# Reshaping a Nanobody Interface with the Toxin RelE

The starting design was a 120-residue nanobody that sat across the N-terminal strand and neighbouring helices of the addiction module toxin RelE from the Parcubacteria group.

Target sequence: MRRINLTARAQKFLHKLPPKHERQVVGKIASLADNPLPSDSKQLTGYALLRRADIGEYRIIYDTEKTTLFVILIGRRNDSDVYKELRRAM

Starting nanobody: QVQLQESGGGLVQPGGSLRLSCAASGSIFFIIYMGWYRQTPGNQRELVATISSGGTKVYADSLKGRFTISRENAENTVYLQMNSLKPEDTAIYYCKYLDITSSGEPATYWGQGTQVTVSS

Every structure and binding outcome here was computed rather than measured. Residues are numbered sequentially along each chain, not by an antibody convention.

In the binder's CDR1, Phe30 rested on target Met1, Ile32 on target Ile4 and Leu6, and Tyr33 on target His15. CDR2 met the target's Ile4 backbone and its helical residues Ala8, Gln11, Lys12 and His15. CDR3 covered target Val26, Gly27 and Ala30, while binder Lys96 formed a salt bridge with target Glu22.

Each variant was made by swapping binder residues in the best design so far, called the template, and was compared with it.

## 1. S52I, T56I, I100M and P106I

The predicted effect of S52I, T56I, I100M and P106I on binding was strongly negative. In the template, Ser52 and Thr56 lay by target Gln11, Ile100 met target Met1 and Ala30, and Pro106 met target Val26 and Gly27. The variant could not be placed reliably, and no single swap could be blamed.

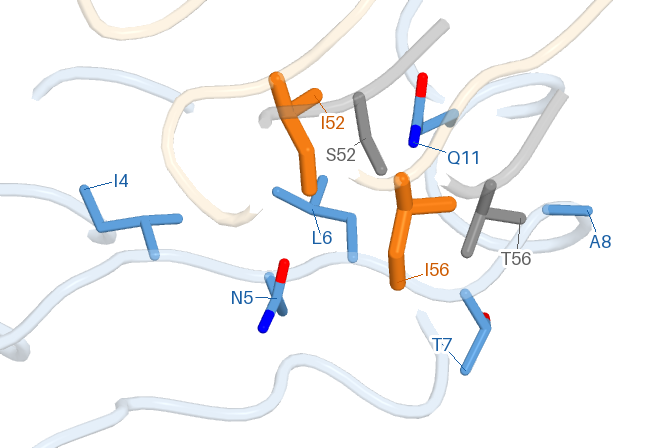
T56I and S52I near target Leu6, Ala8 and Gln11, with old side chains gray, new ones orange and target residues blue. The close-ups each come from a single predicted structure, whose polar contacts are dashed; the text goes by what most predictions agree on, which may be fewer bonds.

## 2. S53G

With S53G, predicted affinity improved. Binder Ser53 had hydrogen-bonded to the backbone of target Ile4, whereas glycine made no lasting contact. Elsewhere, the backbone of binder Pro106 gained a hydrogen bond to target Arg23. Glycine's conformational freedom may have let CDR2 settle more comfortably. This variant became the template.

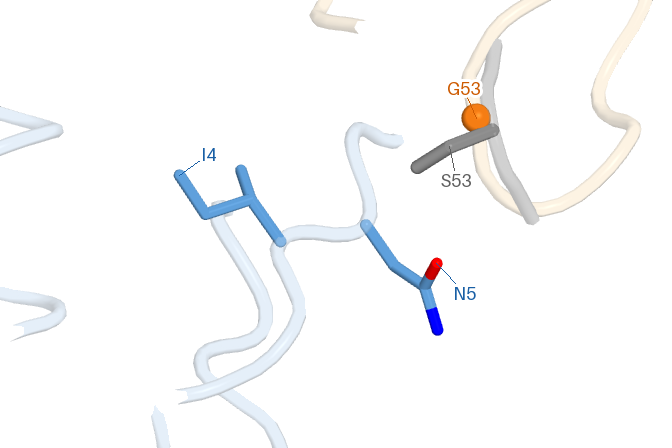
S53G beside target Ile4 and Asn5.

## 3. I31H, Y33N, K57Y and L98E

Together, I31H, Y33N, K57Y and L98E seemed to diminish predicted affinity greatly, leaving no dependable binding geometry. Binder Ile31 and Lys57 had only grazed the target, but Tyr33 and Leu98 had both contacted target Glu22. Shortening the tyrosine or placing a negative charge beside that glutamate could each have been costly.

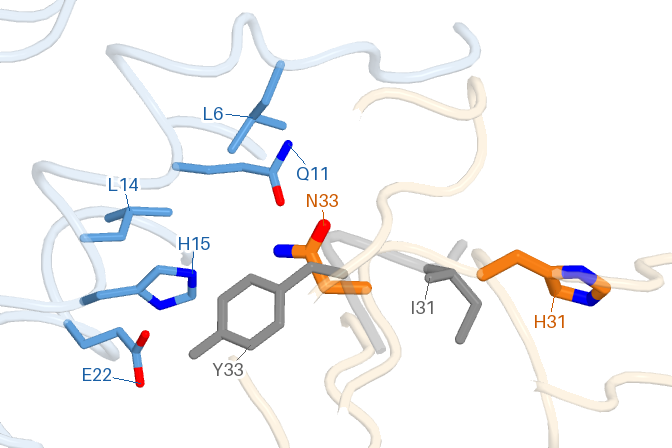
Y33N and I31H, laid onto the earlier design's pose, near target Leu6, His15 and Glu22.

## 4. S52W

Consider S52W, which was predicted to hurt binding severely. Binder Ser52 had lightly brushed target Leu6 and Gln11, and with tryptophan no convincing complex emerged. The bulky indole probably could not fit where serine had.

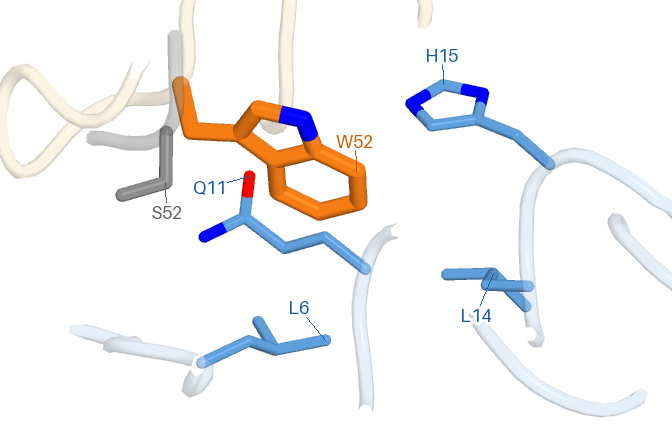
S52W among target Leu6, Gln11, Leu14 and His15.

## 5. I100L

After I100L, predicted affinity stood below the template's. Binder Ile100 had reached target Met1, Val26 and Ala30, but leucine kept only Ala30. Binder Ile32 also lost target Ile4 and Leu6, and binder Glu105 lost a salt bridge to target Arg23, although binder Phe30 picked up Ile4. Since the two isomers are similarly hydrophobic, the position of the branch probably mattered.

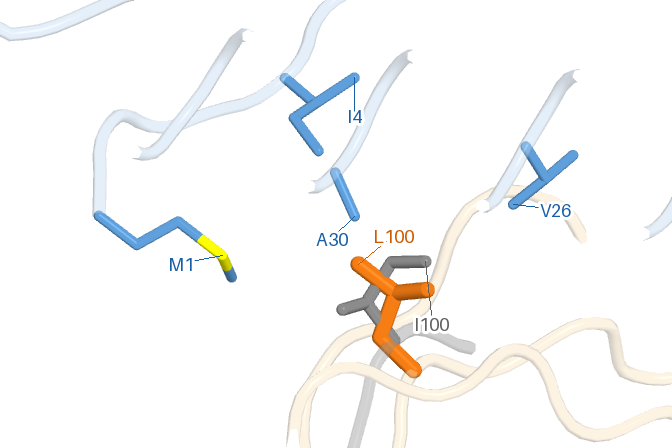
I100L with target Met1, Ile4, Val26 and Ala30.

## 6. Y33P

The computed effect of Y33P on binding was strongly negative. Binder Tyr33 had lain against target His15 and hydrogen-bonded to target Glu22, whereas the variant found no reliable placement. Proline offers neither an aromatic ring nor a hydroxyl, and may also have distorted the backbone.

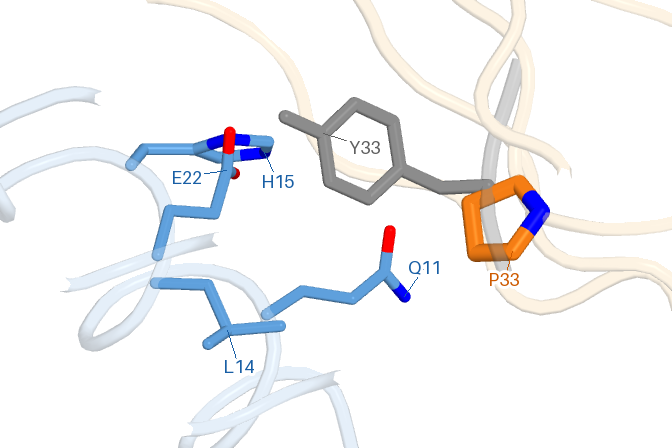
Y33P, laid onto the earlier design's pose, near target His15 and Glu22.

## 7. T50V

With T50V, predicted affinity worsened sharply. Binder Thr50 had hydrogen-bonded to target Gln11 and His15 while resting against the latter. With valine, the binding mode became uncertain. Valine has nearly threonine's shape but no hydroxyl, which suggested that those bonds were important.

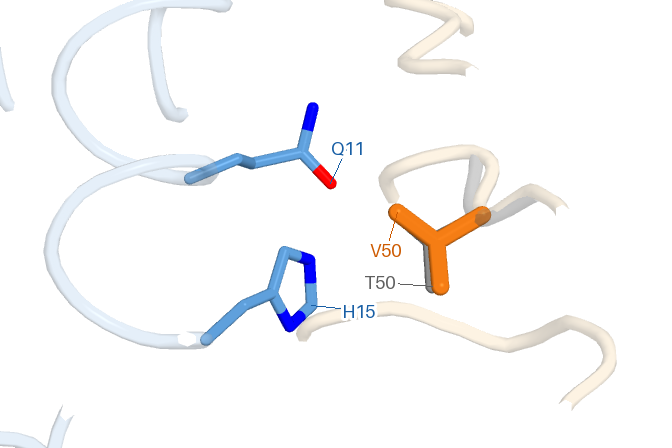
T50V facing target Gln11 and His15.

## 8. V58M

V58M appeared to diminish modelled affinity. Like valine, methionine touched target Ala8, Gln11 and Lys12. Binder Thr56 lost its packing against Ala8, but new contacts appeared, including a salt bridge from binder Asp61 to target Lys12. The contacts did not clearly explain the decline.

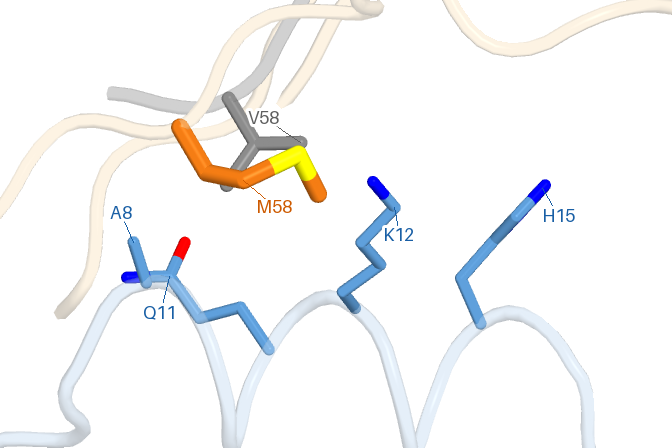
V58M against target Ala8, Gln11 and Lys12.

## 9. F30Q

Consider F30Q, which was predicted to help binding greatly. Binder Phe30 had touched only target Met1. Glutamine instead hydrogen-bonded to the backbone of target Arg2 and lay along target Arg3 and Ile4. Exposed backbone offers polar partners that an amide can use and a phenyl ring cannot, which plausibly explained the gain. This variant became the template.

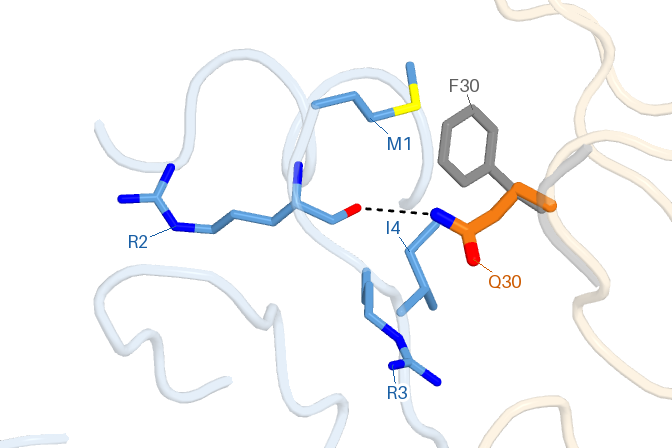
F30Q alongside target Met1, Arg2, Arg3 and Ile4.

## 10. I32M, Y33F, S52E and I100T

After I32M, Y33F, S52E and I100T, predicted affinity stood far below the template's. Binder Met32 added target Ile29 to the old contacts, and Glu52 hydrogen-bonded to the backbone of target Leu6. However, binder Phe33 lacked the bond to target Glu22, and Thr100 lost target Val26. Those losses, or the cost of confining a charge at position 52, may have outweighed the additions.

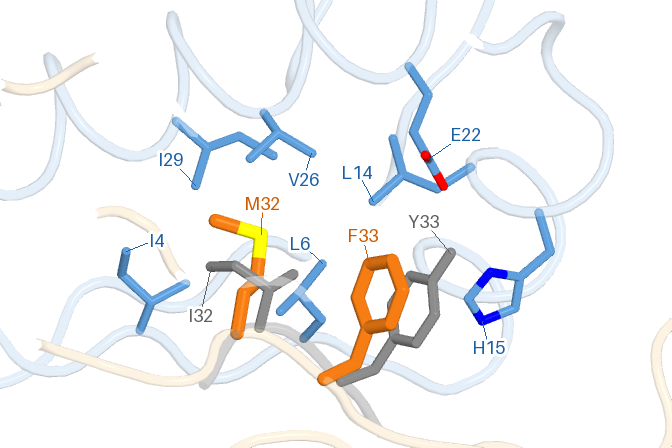
I32M and Y33F near target Leu6, His15, Glu22 and Ile29.

## 11. Y33N, G53A, I100G and P106V

The predicted effect of Y33N, G53A, I100G and P106V was strongly negative, and no trustworthy complex resulted. The swaps removed both the ring against target His15 and the isoleucine over target Val26 and Ala30. This probably weakened two patches at once, though the four contributions could not be separated.

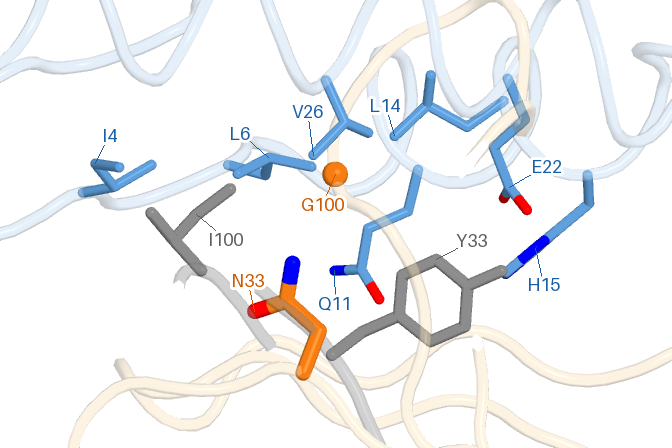
I100G and Y33N, laid onto the earlier design's pose, near target His15, Glu22 and Val26.

## 12. T56V

With T56V, predicted affinity was roughly maintained. Valine kept the contact with target Ala8 and added target Thr7. The hydrogen bond to target Gln11 came from the binder's backbone and survived, so this hydroxyl, unlike that of Thr50, appeared dispensable. The template stayed unchanged.

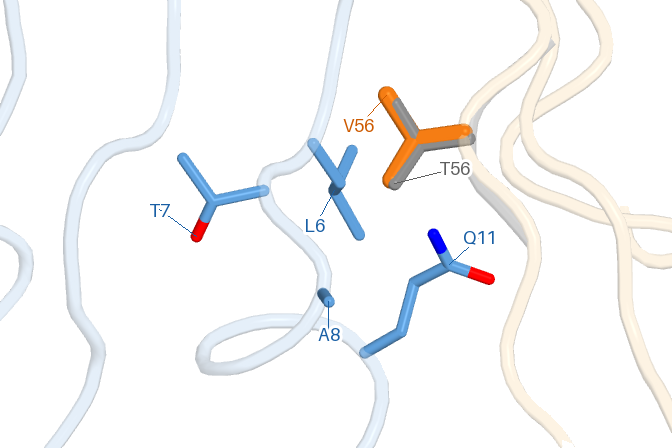
T56V beside target Thr7, Ala8 and Gln11.

## 13. Y33K

Y33K seemed to diminish computed affinity greatly. Lysine might in principle have paired with target Glu22, tyrosine's hydrogen-bond partner, but the variant had no well-defined position on the target. A flexible cation apparently could not replace the ring against target His15.

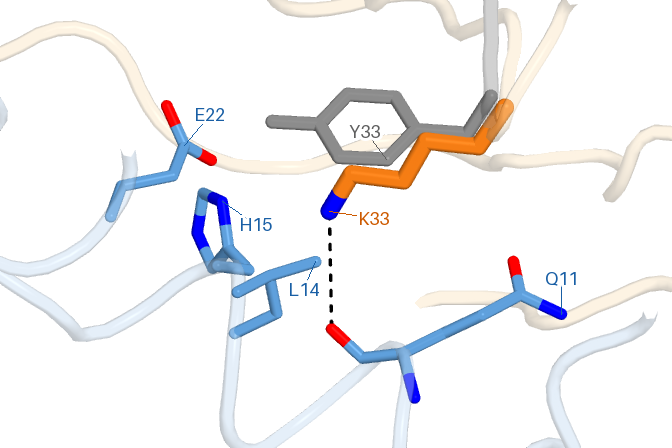
Y33K near target Leu14, His15 and Glu22.

## 14. S102R

Consider S102R, which left predicted binding about the same. Neither side chain held a steady contact with the target, so this CDR3 position probably lay outside the interface. The swap was not kept.

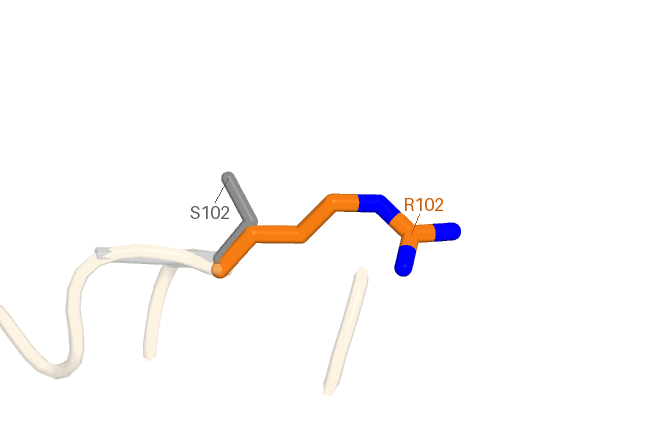
S102R, with no target residue close enough to be drawn.

## 15. Y33T

After Y33T, predicted affinity fell far below the template's. Threonine touched target Gln11 but gave up target His15 and Glu22. Binder Gln30 and Ile32 also lost target Arg3 and Val26, respectively, despite some gains elsewhere. A hydroxyl was apparently insufficient without tyrosine's ring and reach.

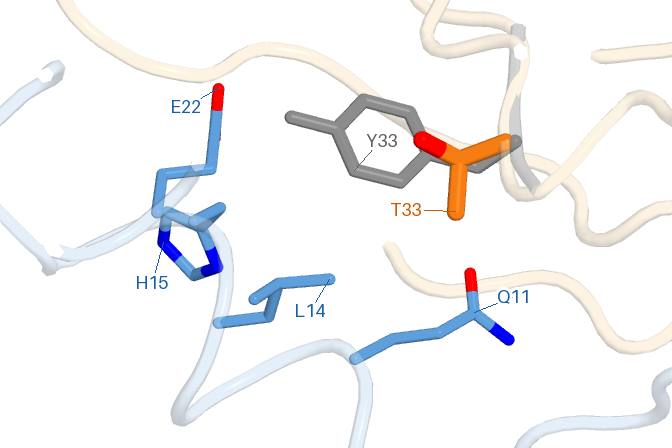
Y33T with target Gln11, His15 and Glu22.

## 16. A107S

The predicted effect of A107S on binding was essentially neutral. Binder Ala107 had only skimmed target Arg23, and serine made no persistent contact, so little seemed to be at stake. The template retained alanine.

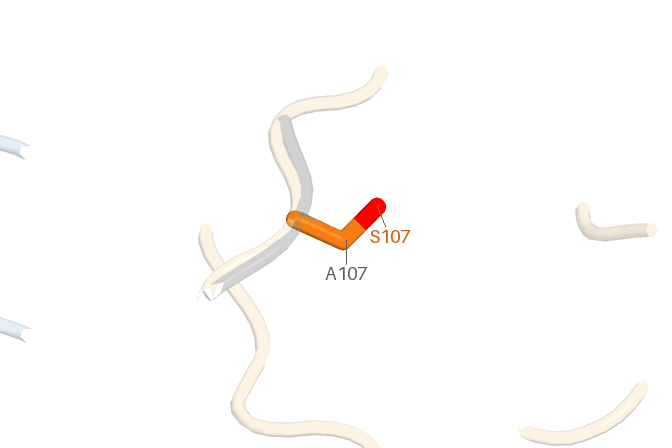
A107S, with no target residue near enough to be shown.

## 17. F29L, S52A, T56V and D99I

With F29L, S52A, T56V and D99I, predicted affinity improved. Binder Leu29 reached target Met1, which Phe29 had not held, and Ala52 settled against target Gln11, which serine had only brushed. Binder Val56 kept threonine's contacts, while position 99 still had none that lasted.

Elsewhere, hydrogen bonds formed from binder Gln30 to the backbone of target Ile4 and from binder Tyr33 to target His15, and binder Leu98 met target Val26. T56V alone had been neutral, but no individual swap could be credited. All four entered the template.

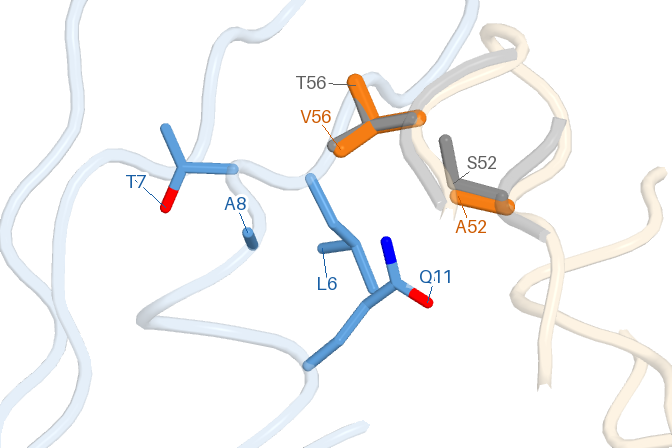
T56V and S52A near target Leu6, Ala8 and Gln11.

## 18. P106A

P106A seemed to leave predicted affinity intact. Alanine preserved proline's contacts with target Arg23 and Val26 while losing Gly27, suggesting that the proline ring was not essential. The swap was not carried forward.

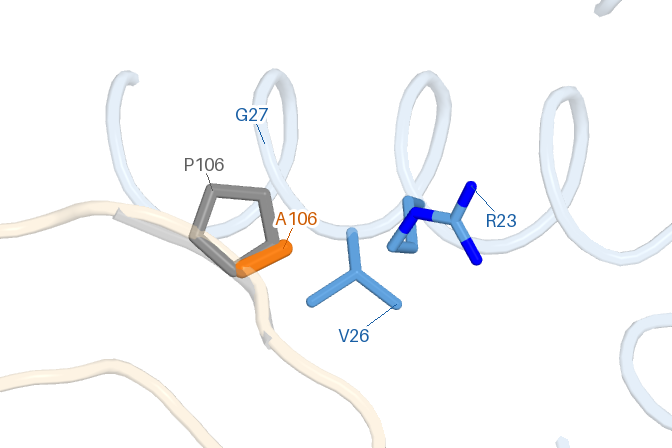
P106A against target Arg23, Val26 and Gly27.

## The resulting design

The best design was variant 17, which carried F29L, F30Q, S52A, S53G, T56V and D99I. Its predicted binding was far better than that of the starting design, and its interface was modelled with confidence.

Final sequence: QVQLQESGGGLVQPGGSLRLSCAASGSILQIIYMGWYRQTPGNQRELVATIAGGGVKVYADSLKGRFTISRENAENTVYLQMNSLKPEDTAIYYCKYLIITSSGEPATYWGQGTQVTVSS

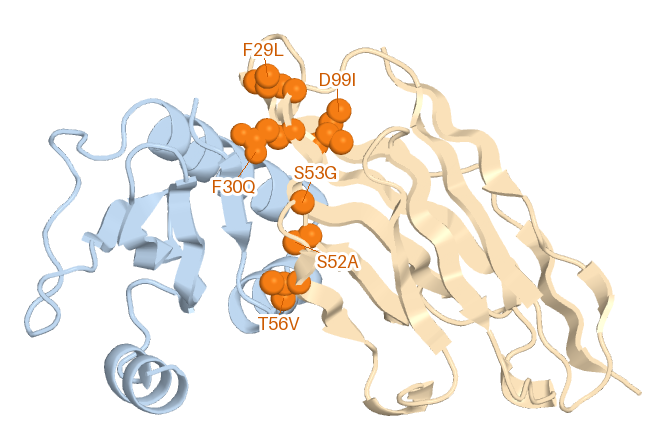
The whole final complex, with the target pale blue, the binder pale orange and side chains that differ from the start as orange spheres.

## What this target wants from a binder

The predictions favored a polar centre around target Gln11, His15 and Glu22. Binder position 33 called for tyrosine's ring and hydroxyl, as every variant that replaced it fared far worse, and position 50 called for threonine's hydroxyl. Binder Tyr37 and Leu47 against His15, and Lys96 against Glu22, completed this region but were never varied.

Along the target's N-terminal strand, the predictions favored glutamine at binder position 30 to bond with the backbone, glycine at 53, and a small residue such as alanine or serine at 52. At the hydrophobic contacts they preferred β-branched side chains, with valine over methionine at 58 and isoleucine over leucine at 100. Binder positions 56, 102, 106 and 107 tolerated the single swaps tried.

The changes to avoid, by these predictions, were replacing Tyr33, removing the Thr50 hydroxyl, adding bulk at 52, and treating hydrophobic residues at 58 or 100 as interchangeable.